A minibinder for a universal stress protein

Target sequence: MDQEYQNILVPVDGSKESELALERAIFVAKRNGAHVDVLNVIDTRAMAYNFAGMSDGSIAYQLVDKSKEYLSKLLKTAKDKNDFDNMDIHIRLGNPKTIISFDFIHDHHNDMIMIGASGLSRMQRAVMGSVTSYVKRNAPVDVLVVRTAVDQ

Starting binder sequence: DYNELVVVKLGKGKYKLDFYSEKYGVLITIDVDGEKDNVTMETEQNKPSNENGLKAFEVTNLEAKLMKKLAKGEITIEELKKEVEKWLEEN

The site on this universal stress protein combines a strand edge with a neighboring helix. The binder's fourth strand pairs, backbone to backbone, with target Val143, Val145 and Arg147. Its first helix lays Leu54 and Phe57 against target Phe27 and Val28. Charged target residues, including Arg24, Lys136 and Asp142, border this nonpolar surface.

All structures, contacts and effects on binding here are computed, and none has been tested experimentally. Each candidate is made from the running best, initially the starting binder, and compared with it.

1. M41A with K68Y is predicted to be highly detrimental to binding. Binder Met41 lies against target Leu144, while binder Lys68 forms a salt bridge with target Asp142. The candidate has no reliable placement, so lost packing and lost charge are both only plausible causes.

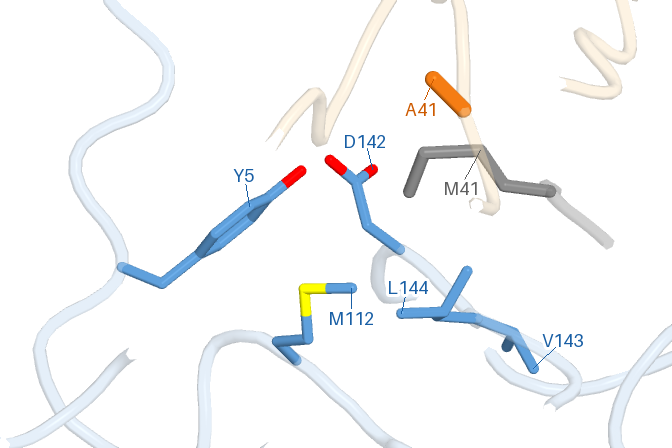
M41A overlaid on the earlier pose near target Met112 and Leu144, with the old side chain gray, the new one orange and target residues blue. Only one of the repeated predictions is pictured each time, with dashes for its possible hydrogen bonds; the discussion ignores those that don't recur across predictions.

2. With E58R and K65E, the modeled complex seems much more loosely bound. In the binder helix, Glu58 grazes target Arg31, and Lys65 rests on target Met1 and Gln3. The charge reversals could repel target Arg31 and Asp2, but the new geometry is too uncertain to tell.

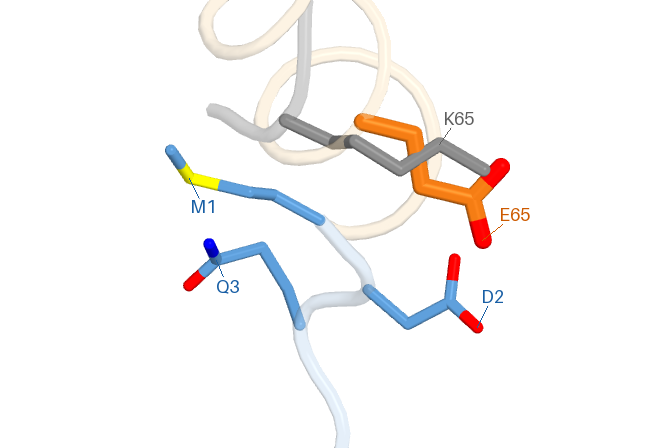
K65E overlaid on the earlier pose beside target Met1, Asp2 and Gln3.

3. Calculations indicate that N38D with K65L strongly disfavors complex formation. Binder Asn38, in a loop, hydrogen-bonds to the backbone of target Ala139 and Val141. Aspartate lacks the amide's donor group, which may matter, although binder Lys65 changes too and no dependable complex emerges.

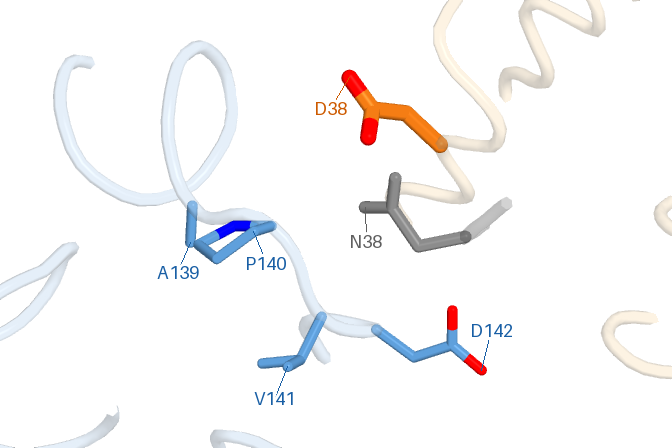
N38D beside the target loop from Ala139 to Asp142.

4. The sequence containing N46L is predicted to bind much more tightly, and becomes the running best. Binder Asn46, in a loop, only brushes target Ala149 and Gln152, and leucine only brushes Ala149, so direct contacts explain little. Nearby, binder Thr43 gains a hydrogen bond to target Arg24 and binder Gln45 pairs with the backbone of target Arg147, though binder Lys68 loses its bond to target Gln3. The benefit may come from better seating of the strand's end.

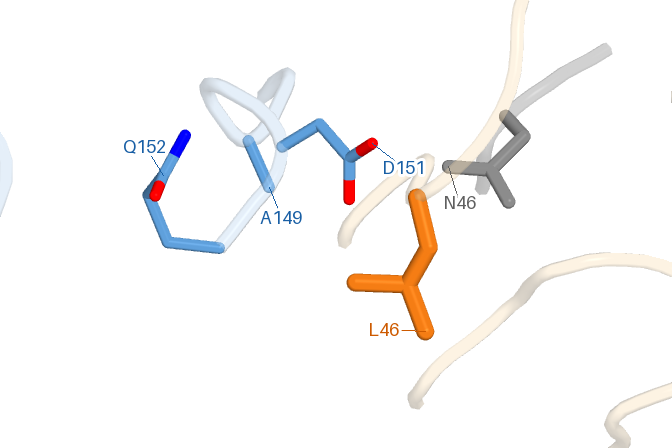
N46L near target Ala149, Asp151 and Gln152.

5. Predicted binding after N38M and E44R is much weaker. Binder Met38 still touches target Pro140 and Val141 but loses asparagine's hydrogen bonds. On the binder strand, Glu44's salt bridge with target Arg125 gives way to a positive charge close to target Arg147. Either change could be costly.

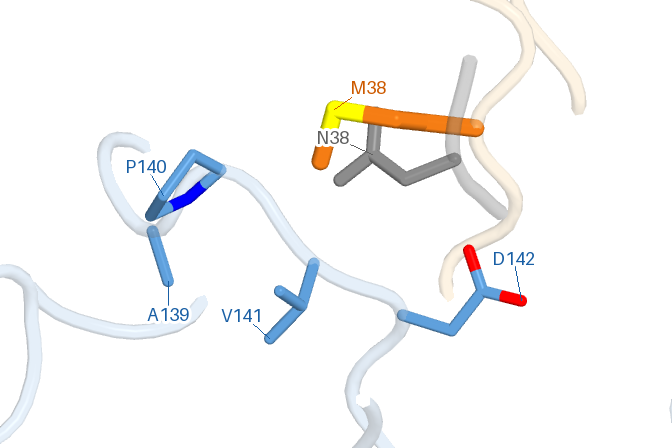
N38M beside target Ala139, Pro140 and Val141.

6. M41H with T43I is expected to be very detrimental to binding. Both original strand residues pack against target Leu144, and the candidate cannot be placed with confidence. Polar histidine may suit this nonpolar patch poorly, but its effect is not isolated.

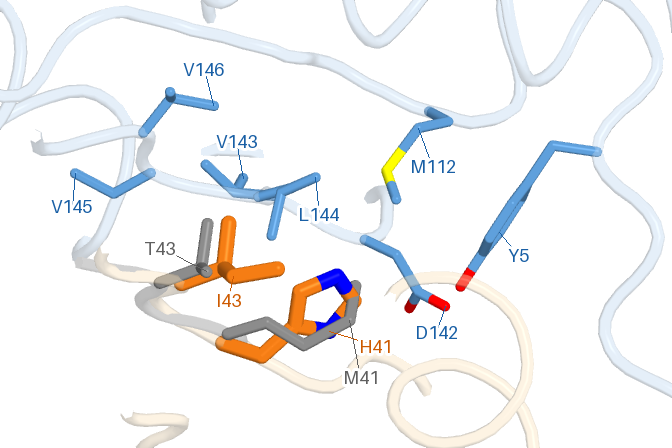
M41H and T43I near target Met112, Leu144 and Val146.

7. With V39K and E44L, the computed complex seems far looser. Binder Val39 contacts target Asp142 and Val143 where strand pairing begins, and leucine cannot reproduce binder Glu44's salt bridge. Without a trustworthy bound structure, the cause remains open.

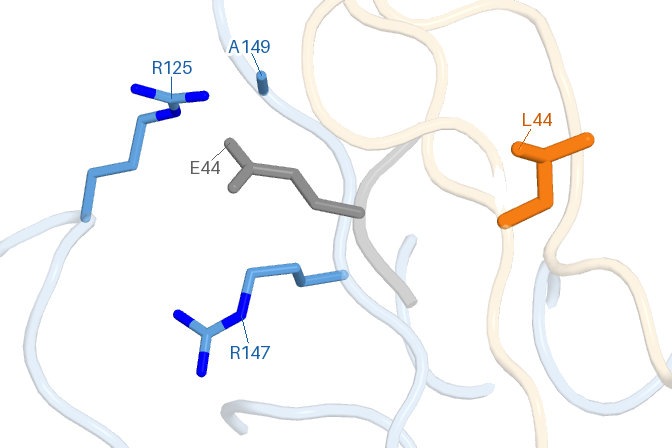
E44L overlaid on the earlier pose near target Arg125 and Arg147.

8. Calculations indicate that E44T is roughly neutral toward complex formation, and it is not carried forward. Binder Thr44 keeps the packing against target Arg147 while giving up the salt bridge with target Arg125. That ion pair therefore appears dispensable.

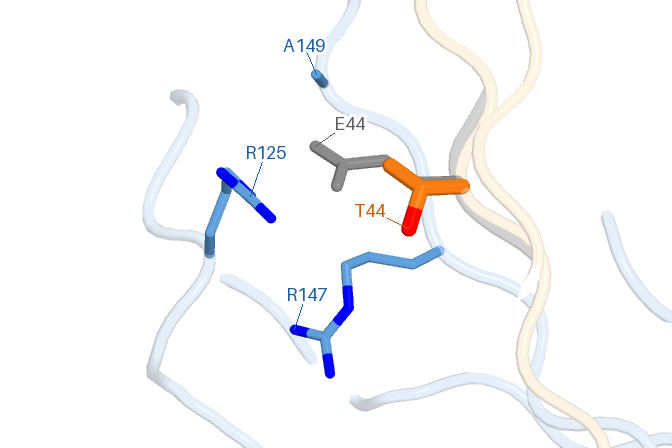
E44T near target Arg125, Arg147 and Ala149.

9. The sequence containing N61H and A64Y is predicted to bind far more loosely. On the binder helix, Asn61 skims target Glu4, Tyr5 and Arg31, while Ala64 makes no consistent contact. Larger rings might cause crowding, but the model is too uncertain to show it.

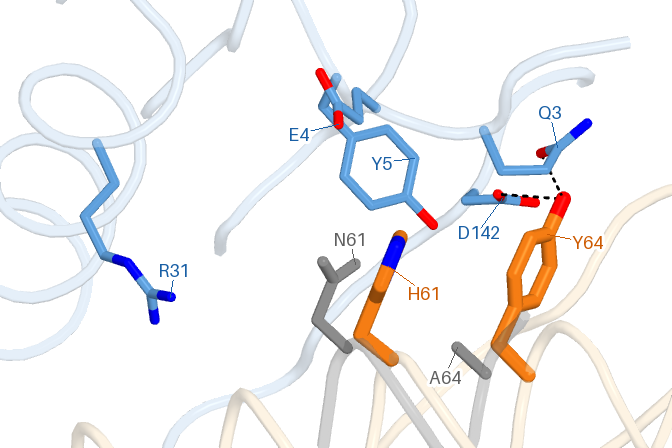
N61H and A64Y near target Glu4, Tyr5, Arg31 and Asp142.

10. Predicted binding after T43I and G53F is much stronger, and both join N46L in the running best. Binder Gly53 has no lasting target contact, whereas phenylalanine reaches from the helix to target Arg24, Val28, Met114 and Val146. Binder Ile43 gives up threonine's hydrogen bond to target Arg24 but retains strand pairing and packing on target Leu144, and binder Asn50 now bonds to that arginine. Filling a largely nonpolar hollow is a likely explanation, though this candidate cannot apportion the credit.

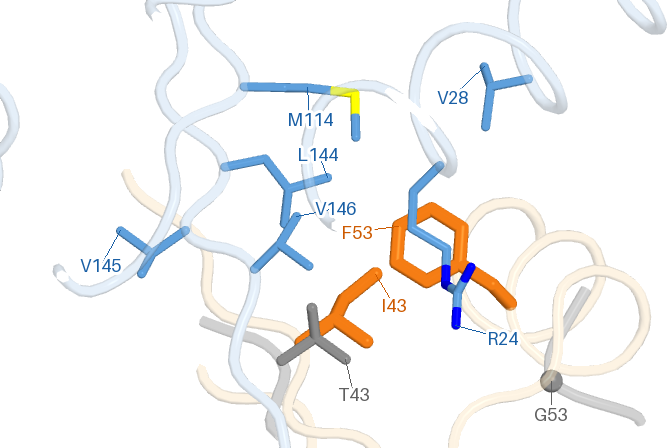
T43I and G53F among target Arg24, Val28, Met114, Leu144 and Val146.

11. F53R is predicted to be highly detrimental to binding. Binder Arg53 lies against target Phe27 and loses the ring's contacts, while binder Gln45 loses its backbone pairing. Since binder Ile43 remains, this isolates the value of Phe53. A positive side chain probably fits poorly in a nonpolar hollow beside target Arg24.

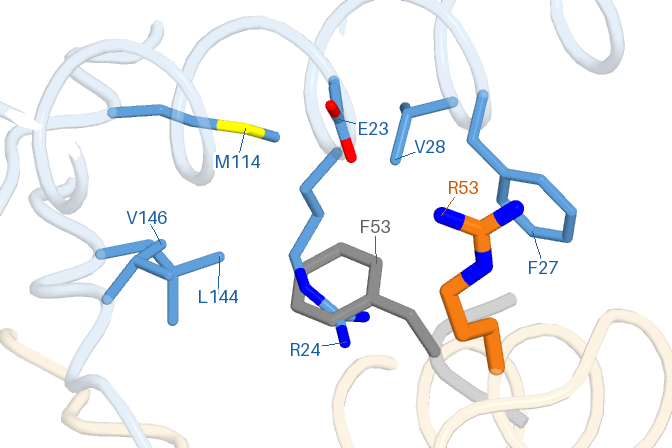
F53R near target Arg24, Phe27, Val28 and Met114.

12. With V39N and N61L, the modeled complex seems more loosely bound. Binder Asn39 preserves the backbone hydrogen bonds but loses valine's packing on target Asp142. Binder residue 61 touches target Tyr5 both before and after. Asparagine's lower strand propensity may contribute, although the mutations are not separated.

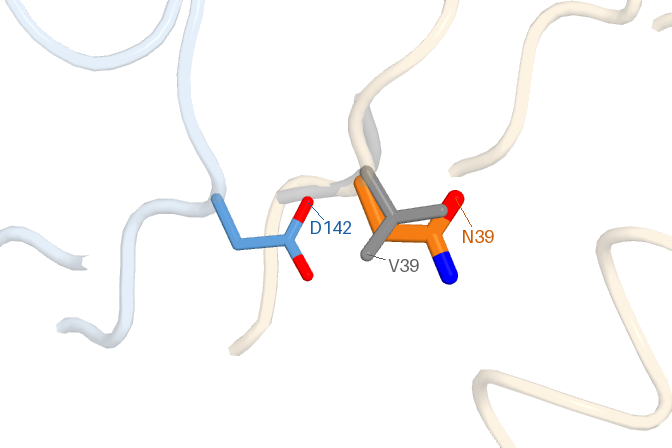
V39N beside target Asp142.

13. Calculations indicate that I43W with L46K strongly disfavors complex formation. Binder Trp43 retains isoleucine's contacts, but binder Gln45 loses hydrogen bonds to target Arg24 and Arg147, and binder Lys46 approaches target Arg125. Excess bulk, charge repulsion or both may unsettle the strand's end.

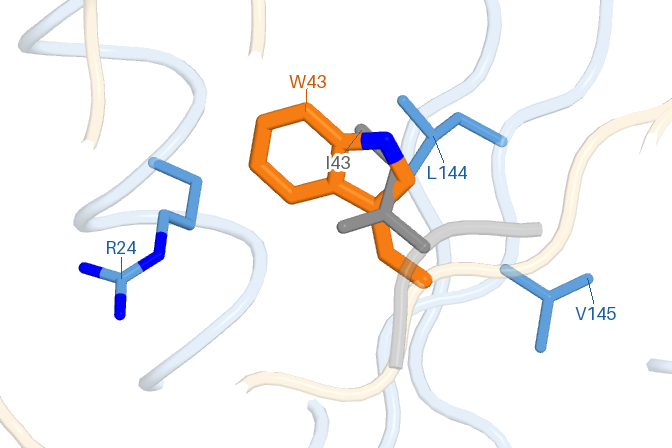
I43W near target Arg24, Leu144 and Val145.

14. The sequence containing F53D and K68R is expected to bind much more loosely. Binder Arg68 preserves the salt bridge with target Asp142, although other packing on that aspartate is lost. Binder Asp53 trades the ring's contacts for target Phe27 alone, much as arginine does, making it the likelier cause.

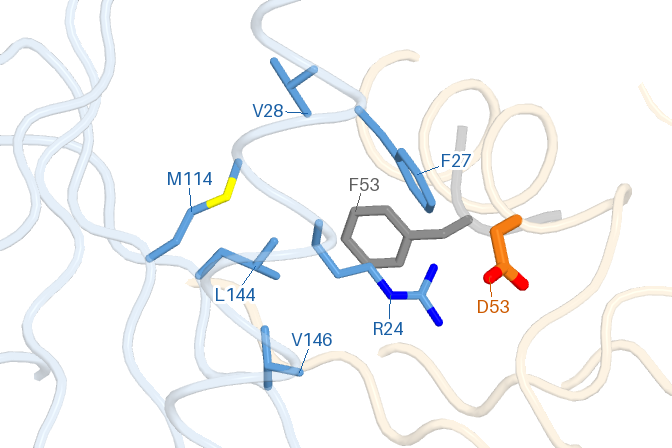
F53D near target Arg24, Phe27, Val28 and Met114.

15. Computed binding after Q45A and N61L is weaker. Binder Ala45 keeps the strand pairing but loses glutamine's hydrogen bond to target Arg24. Binder Leu61 retains target Tyr5 and adds target Met1. The missing bond may matter, but N61L also occurs in candidate 12 and could contribute to both declines.

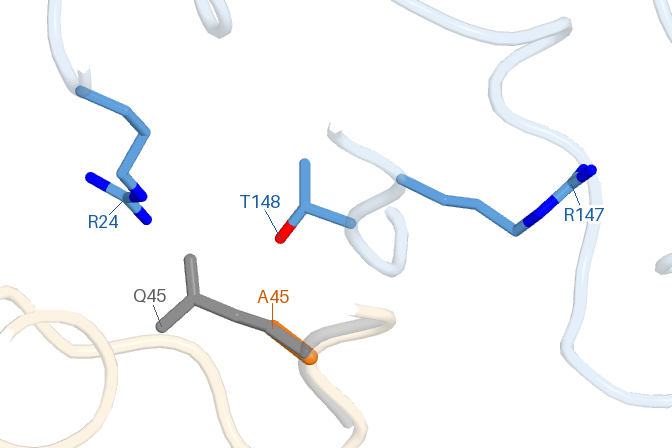
Q45A near target Arg24, Arg147 and Thr148.

16. N50E with F53I is predicted to be detrimental to binding. In the binder helix, Asn50 hydrogen-bonds to target Glu23 and Arg24, whereas Glu50 finds no steady partner here. Binder Ile53 touches target Arg24 and Phe27 but misses Val28, Met114 and Val146, suggesting that nonpolar character alone cannot replace the ring's reach.

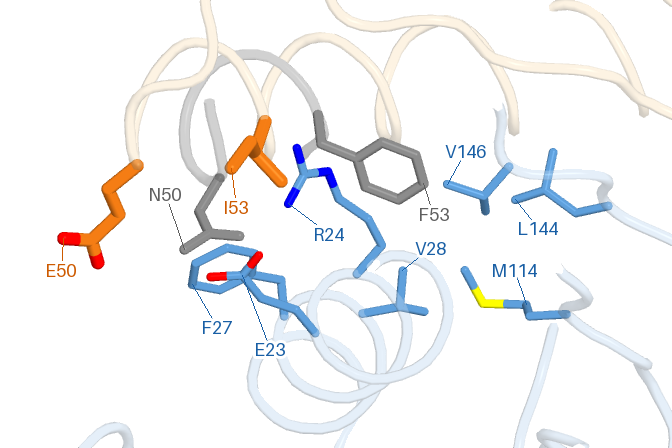
F53I and N50E near target Glu23, Arg24, Phe27 and Met114.

17. With T40V and N50E, the modeled complex seems more tightly bound, and both enter the running best. Binder Val40 packs on target Lys136, as threonine does. With binder Phe53 present, Glu50 stays against target Phe27 and exchanges asparagine's hydrogen bonds for a salt bridge with target Lys30. The ion pair or the less polar strand residue could account for the gain.

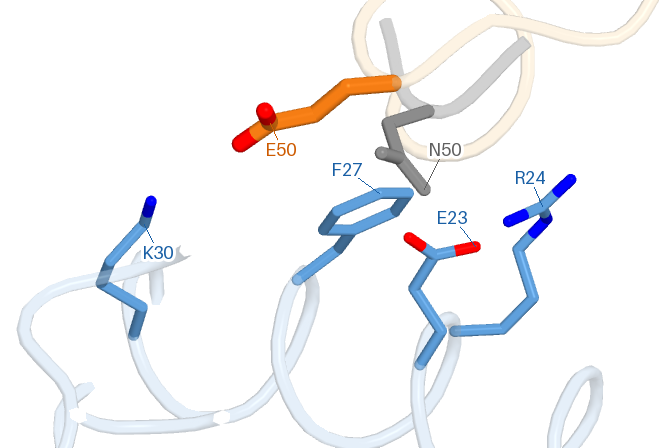
N50E near target Glu23, Arg24, Phe27 and Lys30.

The best design overall carries T40V, T43I, N46L, N50E and G53F. Its interface is modeled with confidence, and it is predicted to bind much more strongly than the starting binder.

Final binder sequence: DYNELVVVKLGKGKYKLDFYSEKYGVLITIDVDGEKDNVVMEIEQLKPSEENFLKAFEVTNLEAKLMKKLAKGEITIEELKKEVEKWLEEN

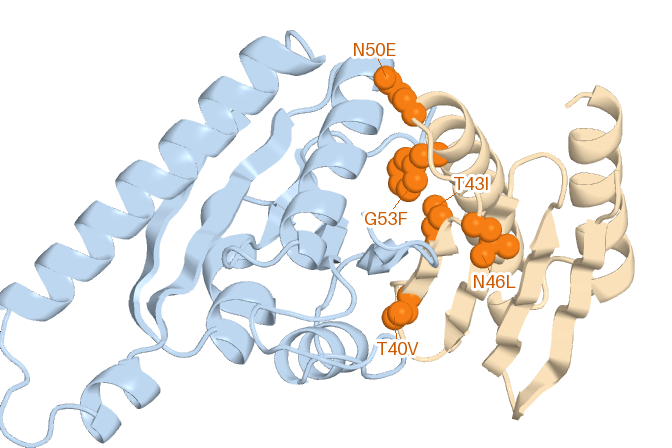
The final complex, with the target pale blue, the binder pale orange and side chains that differ from the start as orange spheres.

The predictions favor a binder whose residues 39 to 45 pair with the target's strand edge while a helix covers the adjacent nonpolar surface. The clearest side-chain preferences in the binder are Phe53, whose ring reaches target Val28 and Met114, and Leu46, whose benefit appears indirect. Binder Met41, Ile43, Leu54 and Phe57 complete the nonpolar face over target Leu144, Phe27 and Val28.

Paired mutations give more tentative support to an amide at binder position 38 for the target's loop backbone, valines at 39 and 40, and glutamine at 45 for target Arg24. At the rim, the favored design matches charges: binder Glu42, Glu50, Lys65 and Lys68 meet target Arg147, Lys30, Asp2 and Asp142, respectively, while binder position 44 can do without its charge. The predictions argue against charge at binder position 53 and, less certainly, against small or polar residues at 41, great bulk at 43 or 64, and positive charge at 44 or 46 beside the target's arginines.